# Designing a minibinder against FtsE

The binder covers a mostly helical face of FtsE, where a hydrophobic patch lies among polar loops and basic side chains. The target is this cell division ATP-binding protein from a Marinimicrobia bacterium, and the binder has 94 residues. All structures and binding outcomes here are predictions, not measurements.

Target sequence: MIECSKLTVNFGNGEGIRNITTQFYEGDFTLLLGPTGCGKSTLMRVMYMDILPSKGYISIRNWDSRKINKRQILKLRRGIGIIFQDFRLIDNLSVFENVALPLIMTGHSRKSIHERVSVILDEVGLLETWRQKAGSLSGGEKQRVAIARAIVKKPFLVLADEPTGNLDPEAANTVFELLKKINALGTSVIMATHNYPLIEDTDYRRIYMENGSLVDL

Starting binder: DDDDGFERYLKDILKLLIEFIKYLKKNNDDDDDDDDIFEIFDFSEDELKKALEEFAEEYGVPPEEAKDLEQLIEFLIQNFGSLPDVIDLLKRRR

Predicted complex (target, then binder):
Amino acid sequence: MIECSKLTVNFGNGEGIRNITTQFYEGDFTLLLGPTGCGKSTLMRVMYMDILPSKGYISIRNWDSRKINKRQILKLRRGIGIIFQDFRLIDNLSVFENVALPLIMTGHSRKSIHERVSVILDEVGLLETWRQKAGSLSGGEKQRVAIARAIVKKPFLVLADEPTGNLDPEAANTVFELLKKINALGTSVIMATHNYPLIEDTDYRRIYMENGSLVDL
Amino acid sequence: DDDDGFERYLKDILKLLIEFIKYLKKNNDDDDDDDDIFEIFDFSEDELKKALEEFAEEYGVPPEEAKDLEQLIEFLIQNFGSLPDVIDLLKRRR
């Protein structure tokens, strides 16, 4: 449940997003589409309050950008899984350790961590590589680790910013199928992409952006 | 036991994180309220990288460990926005 009303972010150089009025619904898989540089990443950064609006507002469940303070942003982000094009793993930690980080940081027991991480690694097809250092993985494997790390804390929302942008077509399809599975289990997913062949045969909701604004197609 | 190598290196990086947080608090001349630590981490990405480089040089942190610490801090900021829970967790393990 996300509501945007005349949402504007102005960086002062003509870049940003402007006058975004739209909604994202609980349990949906929504595709955020448009060319590189059209504002998709900026809109996603607002969705986890990395940037606050210059004008208008965004609300996410019970959190409103006009009222939210730094402690509430922390609470919001614990409910959001973020997947980046460049993976952002910790290279010299193992697959297991990277995926375990959200649970370690929130004080879960070692036994609980082991159980939950093992299940997630099996689901993303990485259980047998759990000791391997993240820096030595292929791009497709790195992105599956990043997805596992994002979902291990059981977020209500997954934001995937060009999650297949650095992947070959086979790995891209594997990552997309994994995101579809996550959504089918009830997690809301917003995927920003310009990989049109990958998403062509889906009936997911599509929101198009161009030059910082929503466009009608 | 499969966890032994994992826990040692990870524990070392988490200890470095605590030392870096102490370094930032020492150098910012903030008030004494631990609740204000959230505001200390309002650094830009460039400011935080520079502070980490200075910390690593002053404390003799190997470059590989400094890189892992940087990646950990980036993850924590993106997922938590600040580190008070991490600090409390690590303090309780003393």

Each mutant is built on the current lead and compared with it, and its substitutions carry forward only if it takes the lead. Substituted residues are always the binder's, and the partners they contact are FtsE's.

## 1. L10A, F41L, Q71L, F80D

L10 rests on FtsE's L93, F41 has no stable partner, Q71 hydrogen-bonds to L89 and D91, and F80 lies against R78, M105 and T106. Predicted engagement strengthens, making this the current lead.

The binder shifts: A10 meets E97, L41 reaches K70 and L74, and L71 keeps only the contact with I90. D80 forms a salt bridge with R78, plausibly suiting this basic edge, though no substitution is tested alone.

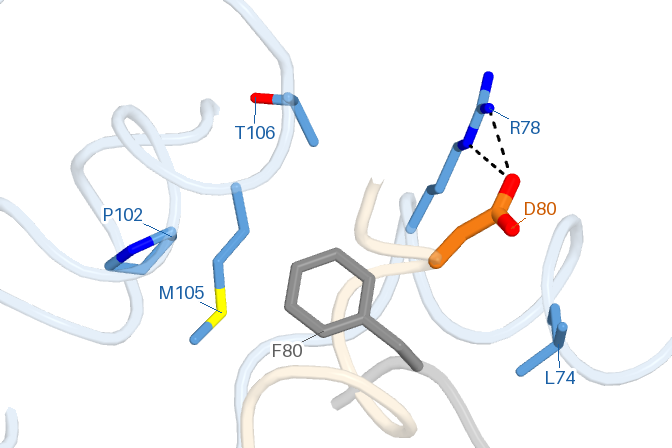
F80D near FtsE's L74, R78 and M105, with the old side chain gray, the new one orange and target residues blue. The close-ups each come from a single predicted structure, whose polar contacts are dashed; a bond that most other predictions lack is treated as absent in the text.

## 2. D4E, F75W, D80M

D4 and D80 form salt bridges with FtsE's R110 and R78, while F75 contacts M105 and R149. The predicted verdict is reduced binding. W75 adds L101 and P102, but both salt bridges disappear, which may outweigh the extra packing.

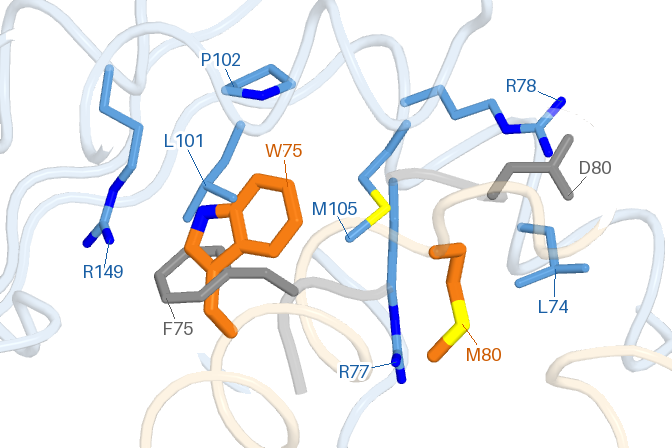
F75W and D80M with FtsE's R78, L101 and M105.

## 3. F6L, L41K, D68Q

F6 sits against FtsE's F96, A100 and I104, L41 against K70 and L74, and D68 hydrogen-bonds to N92. Modelled binding drops sharply. L6 retains only F96, K41 scarcely reaches its partners, and Q68 bonds to the D91 backbone instead. Lost hydrophobic contact is a likely cause.

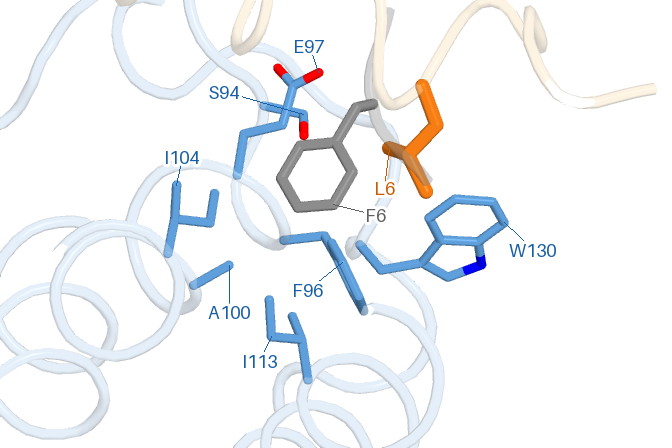
F6L beside FtsE's F96, A100 and I104.

## 4. L72E, L76N, N79K

L72 touches FtsE's I90, L101 and M105, L76 also touches M105, and N79 hydrogen-bonds to K153. Predicted affinity falls steeply, and the binder cannot be placed reliably. Polar groups on the hydrophobic patch are probably costly, and K79 may repel K153.

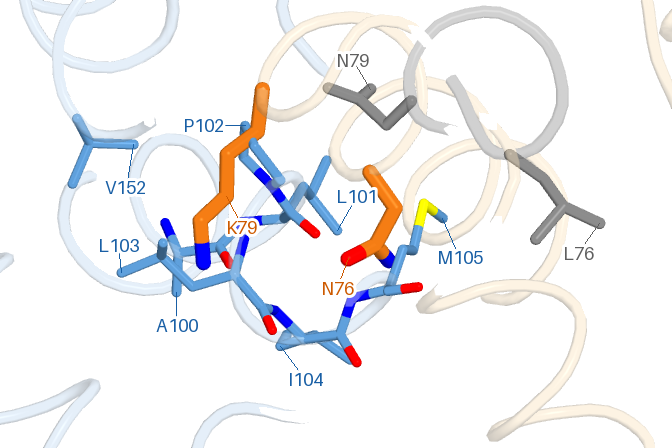
N79K and L76N near FtsE's P102 and M105, overlaid on the earlier pose.

## 5. Y9I, L72Q, R92Q

Y9 lies on FtsE's N92 and L93, L72 on the hydrophobic patch, and R92 beside the like-charged R110. The change badly hurts predicted binding, leaving the pose uncertain. As with glutamate, a polar residue at 72 may be a poor match for nonpolar partners.

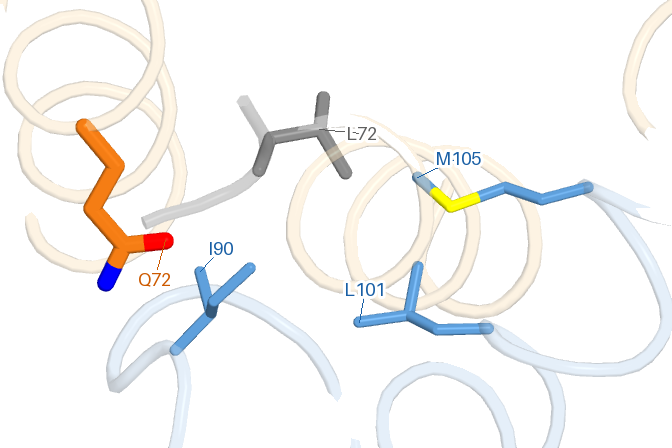
L72Q with FtsE's I90, L101 and M105, overlaid on the earlier pose.

## 6. D35W, I77K, D80H

D35 grazes FtsE's R71, I77 grazes L74 and R77, and D80 pairs with R78. The computed result is about level with the current lead, which stays. W35 finds no partner and K77 makes a backbone hydrogen bond with R77. H80 hydrogen-bonds to R78, perhaps standing in for the salt bridge.

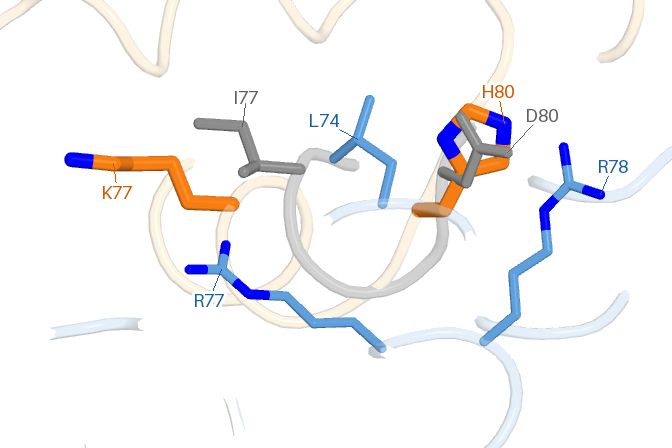
D80H and I77K with FtsE's L74, R77 and R78.

## 7. G5L, D85N, R92E

G5 only brushes FtsE's F96, E97 and W130, D85 contacts G107, and R92 is still beside R110. Predicted engagement intensifies, and this mutant becomes the current lead.

L5 packs against F96 and H114, while N85 and E92 hydrogen-bond to the backbones of M105 and R110, respectively. Added packing and relief of charge repulsion could both contribute.

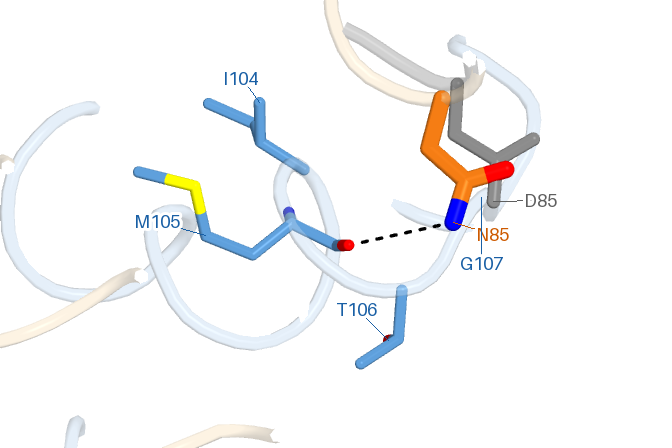
D85N beside FtsE's M105, T106 and G107.

## 8. A10Q, L14A, L41I, L76I

A10 contacts FtsE's E97, L14 skims I104, L41 touches K70 and L74, and L76 touches M105. The modelled verdict is much weaker binding. Q10 and A14 have no stable partners, and I41 loses L74, though I76 keeps M105. The binder's L5 also loses its contacts, suggesting that the N-terminal region loosens.

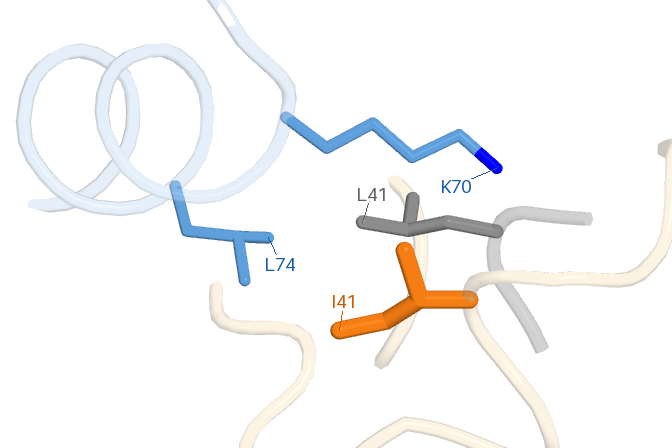
L41I with FtsE's K70 and L74.

## 9. A10E, L76M, S82T, E92D

A10 meets FtsE's E97, L76 and S82 meet M105 (S82 backbone to backbone), and E92 meets S109 and R110. Binding drops heavily in the model, with no dependable pose. E10 might repel E97, but there are no contacts to confirm this.

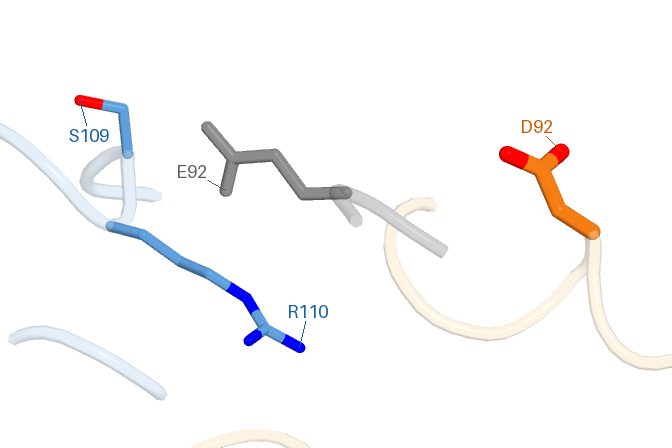
E92D near FtsE's S109 and R110, overlaid on the earlier pose.

## 10. D4Q, F6D, Q78V

D4 pairs with FtsE's R110, F6 nestles among F96, E97, I104, R110 and I113, and Q78 lightly touches R77 and nearby residues. Predicted affinity goes far down. Q4 loses the salt bridge, and V78 bonds to R77 through its backbone. D6 gives up the ring's packing and puts a negative charge beside E97, probably the main cost.

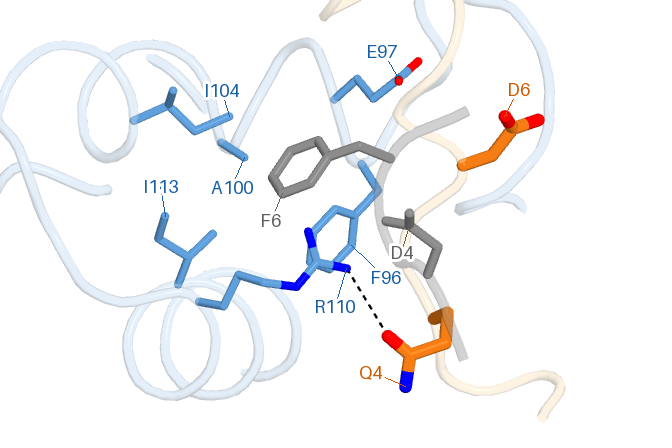
F6D and D4Q with FtsE's F96, E97, I104 and R110.

## 11. D4E, D68E, L90R, E92K

D4, E92 and, marginally, L90 contact FtsE's R110, while D68 bonds to N92. The change hurts modelled binding. E68 gains hydrogen bonds to the target backbone, but E4, R90 and K92 all miss R110. The added positive charges likely suit that arginine poorly.

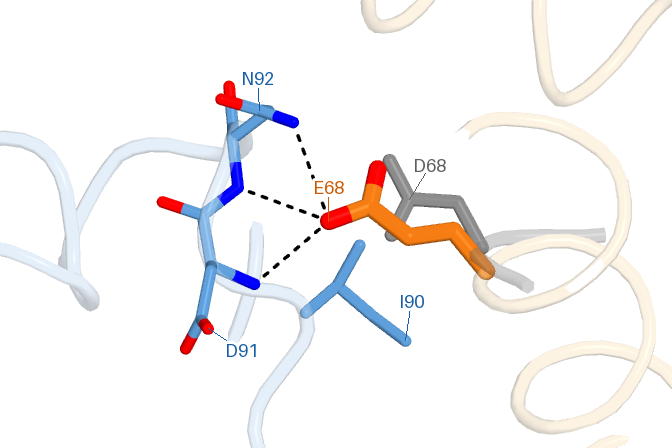
D68E with FtsE's I90, D91 and N92.

## 12. L5N, E74Q, F75Y

L5 lies on FtsE's F96 and H114, E74 grazes R88, and F75 contacts L101 and R149. The prediction is a large step back from the current lead. N5 keeps F96 and hydrogen-bonds to H114, Q74 has no partner, and Y75 loses L101. The binder's S82 and L89 also lose backbone bonds, hinting at poorer seating.

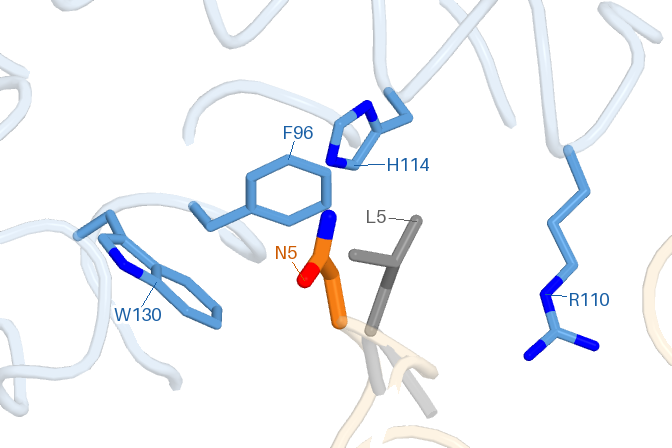
L5N with FtsE's F96, H114 and W130.

## 13. F75I, V86A, L90T, E92N

F75 touches FtsE's L101 and R149, V86 and L90 barely reach the target, and E92 contacts S109 and R110. Engagement is predicted to stay about steady, so the current lead remains. I75 keeps both partners and adds M105, A86 stays marginal, and T90 and N92 make no stable contact. Position 75 apparently needs no aromatic ring.

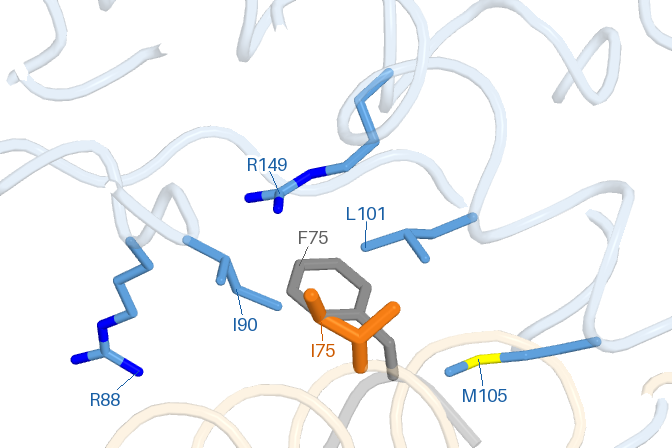
F75I with FtsE's L101, M105 and R149.

## 14. E7H, L17W, N85F, L89S

E7 pairs with FtsE's R131, L17 skims M105, N85 bonds to the M105 backbone, and L89 rests on I104. The computed verdict is greatly reduced binding. H7 trades R131 for closer contact with E97, and W17 finds no partner. F85 cannot make the side-chain hydrogen bond and S89 loses I104, either of which could matter.

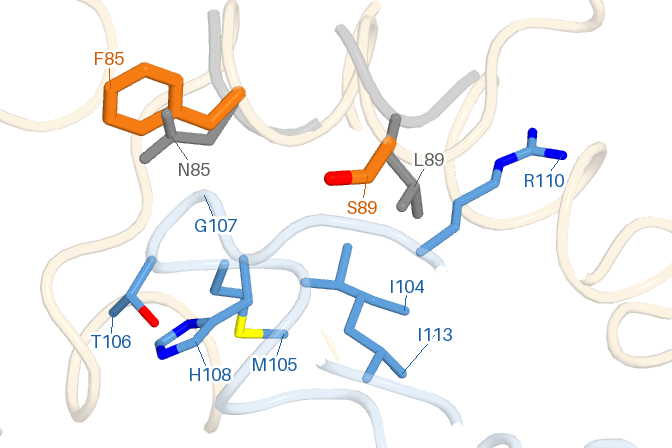
N85F and L89S along FtsE's I104, M105 and G107.

## 15. D35G, L41K, I77E, D80E

D35 has no stable partner, L41 contacts FtsE's K70 and L74, I77 brushes R77, and D80 lies on L74 and R78. Modelled binding drops. G35 stays unengaged, E77 makes a backbone bond with R77, and E80 forms a salt bridge with R78. K41 loses K70, perhaps through repulsion, though the contacts give no clear explanation.

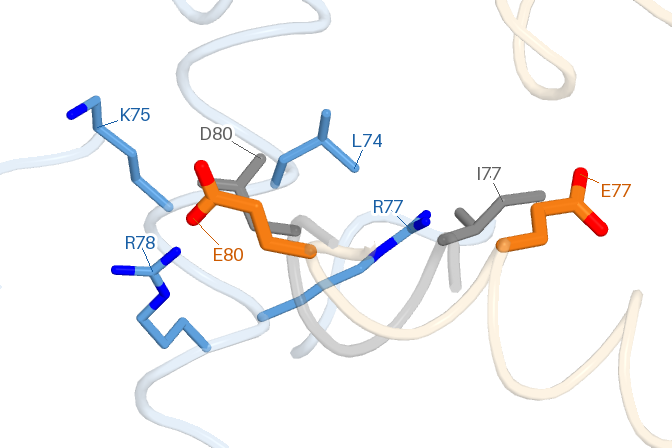
D80E and I77E with FtsE's L74, R77 and R78.

## 16. F75Y, Q78E, L89E

F75 contacts FtsE's L101 and R149, Q78 is peripheral near R77, and L89 touches I104 and bonds to R110. Predicted affinity goes down sharply. Y75 adds P102 and E78 stays peripheral, while E89 loses both interactions. That loss, or burial of the tyrosine hydroxyl, may be responsible.

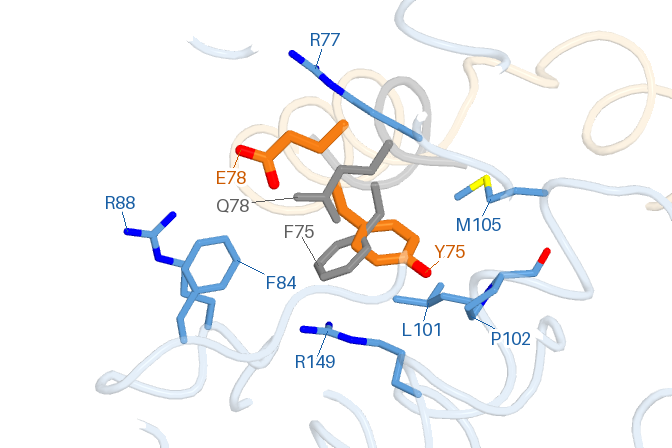
F75Y and Q78E with FtsE's R77, L101, P102 and R149.

## 17. I13L, F75Q, L76F

I13 barely reaches FtsE's L93, F75 contacts L101 and R149, and L76 rests on M105. The change helps predicted binding, giving a new current lead.

L13 packs against I90 and L93, while Q75 and F76 keep their predecessors' partners. Leucine's shape may fit better at 13, and a ring at 76 may cover M105 more fully, but their effects cannot be separated.

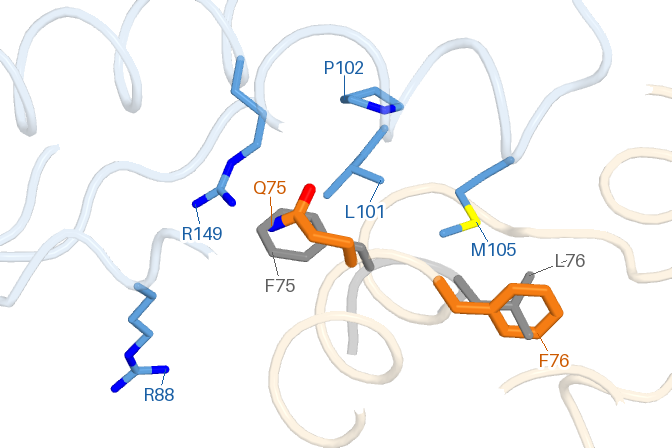
F75Q and L76F with FtsE's L101, M105 and R149.

## 18. E7Y, D35Y, Q75V, L89E

E7 and D35 now form salt bridges with FtsE's K133 and R71, Q75 touches L101 and R149, and L89 lies on I104 and R110. The model shows a regression from the current lead. Y7 bonds to R131, Y35 disengages, and V75 swaps R149 for M105. E89 pairs with R110, which probably fails to offset the salt bridges lost at binder positions 4, 7 and 35.

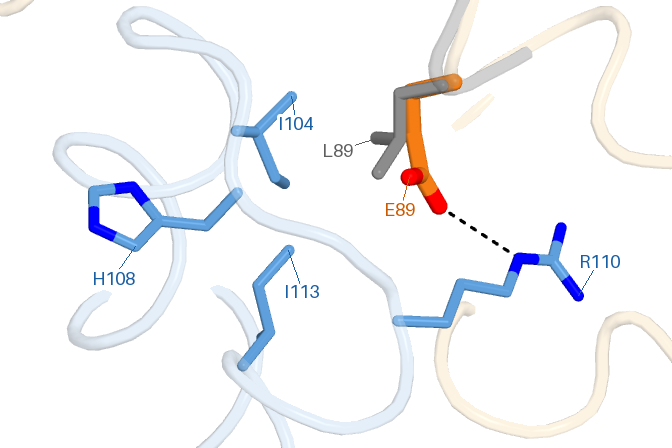
L89E with FtsE's I104 and R110.

## What FtsE wants from a binder

The best design is mutant 17, which also carries the substitutions of mutants 1 and 7. It is predicted to bind far better than the starting design, in a confidently modelled pose.

Final binder: DDDDLFERYAKDLLKLLIEFIKYLKKNNDDDDDDDDIFEILDFSEDELKKALEEFAEEYGVPPEEAKDLELLIEQFIQNDGSLPNVIDLLKERR

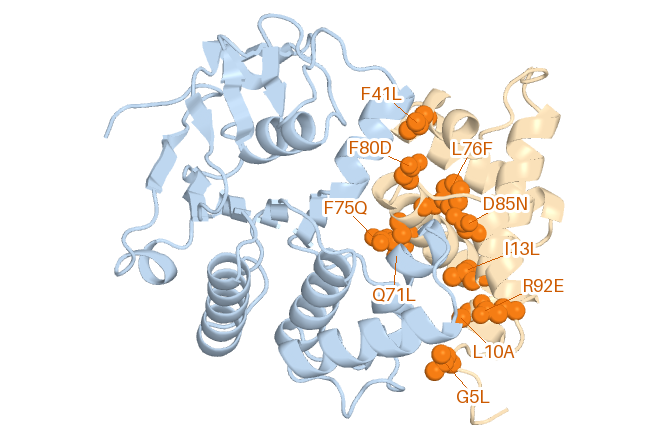
The final complex, with FtsE pale blue, the binder pale orange and the side chains changed from the start as orange spheres.

Because substitutions come in groups, single-position preferences are inferences. The predictions favor hydrophobic binder residues over FtsE's I90, L93, L101, I104 and M105: leucine at 13, 72 and 89, and phenylalanine at 76. They also favor the binder's L5 and F6 against the target's F96, L41 against L74, and a small residue at 10. Position 75 accepts glutamine or isoleucine, whereas mutants with tyrosine, tryptophan or valine there fare worse.

Around the rim, the models favor the binder's D4 and E92 near FtsE's R110, D80 or H80 against R78, and N85 bonding to the M105 backbone. They disfavor polar residues at binder positions 72, 76 and 89, loss of the ring at 6, and positive charges at 41 or near FtsE's R110.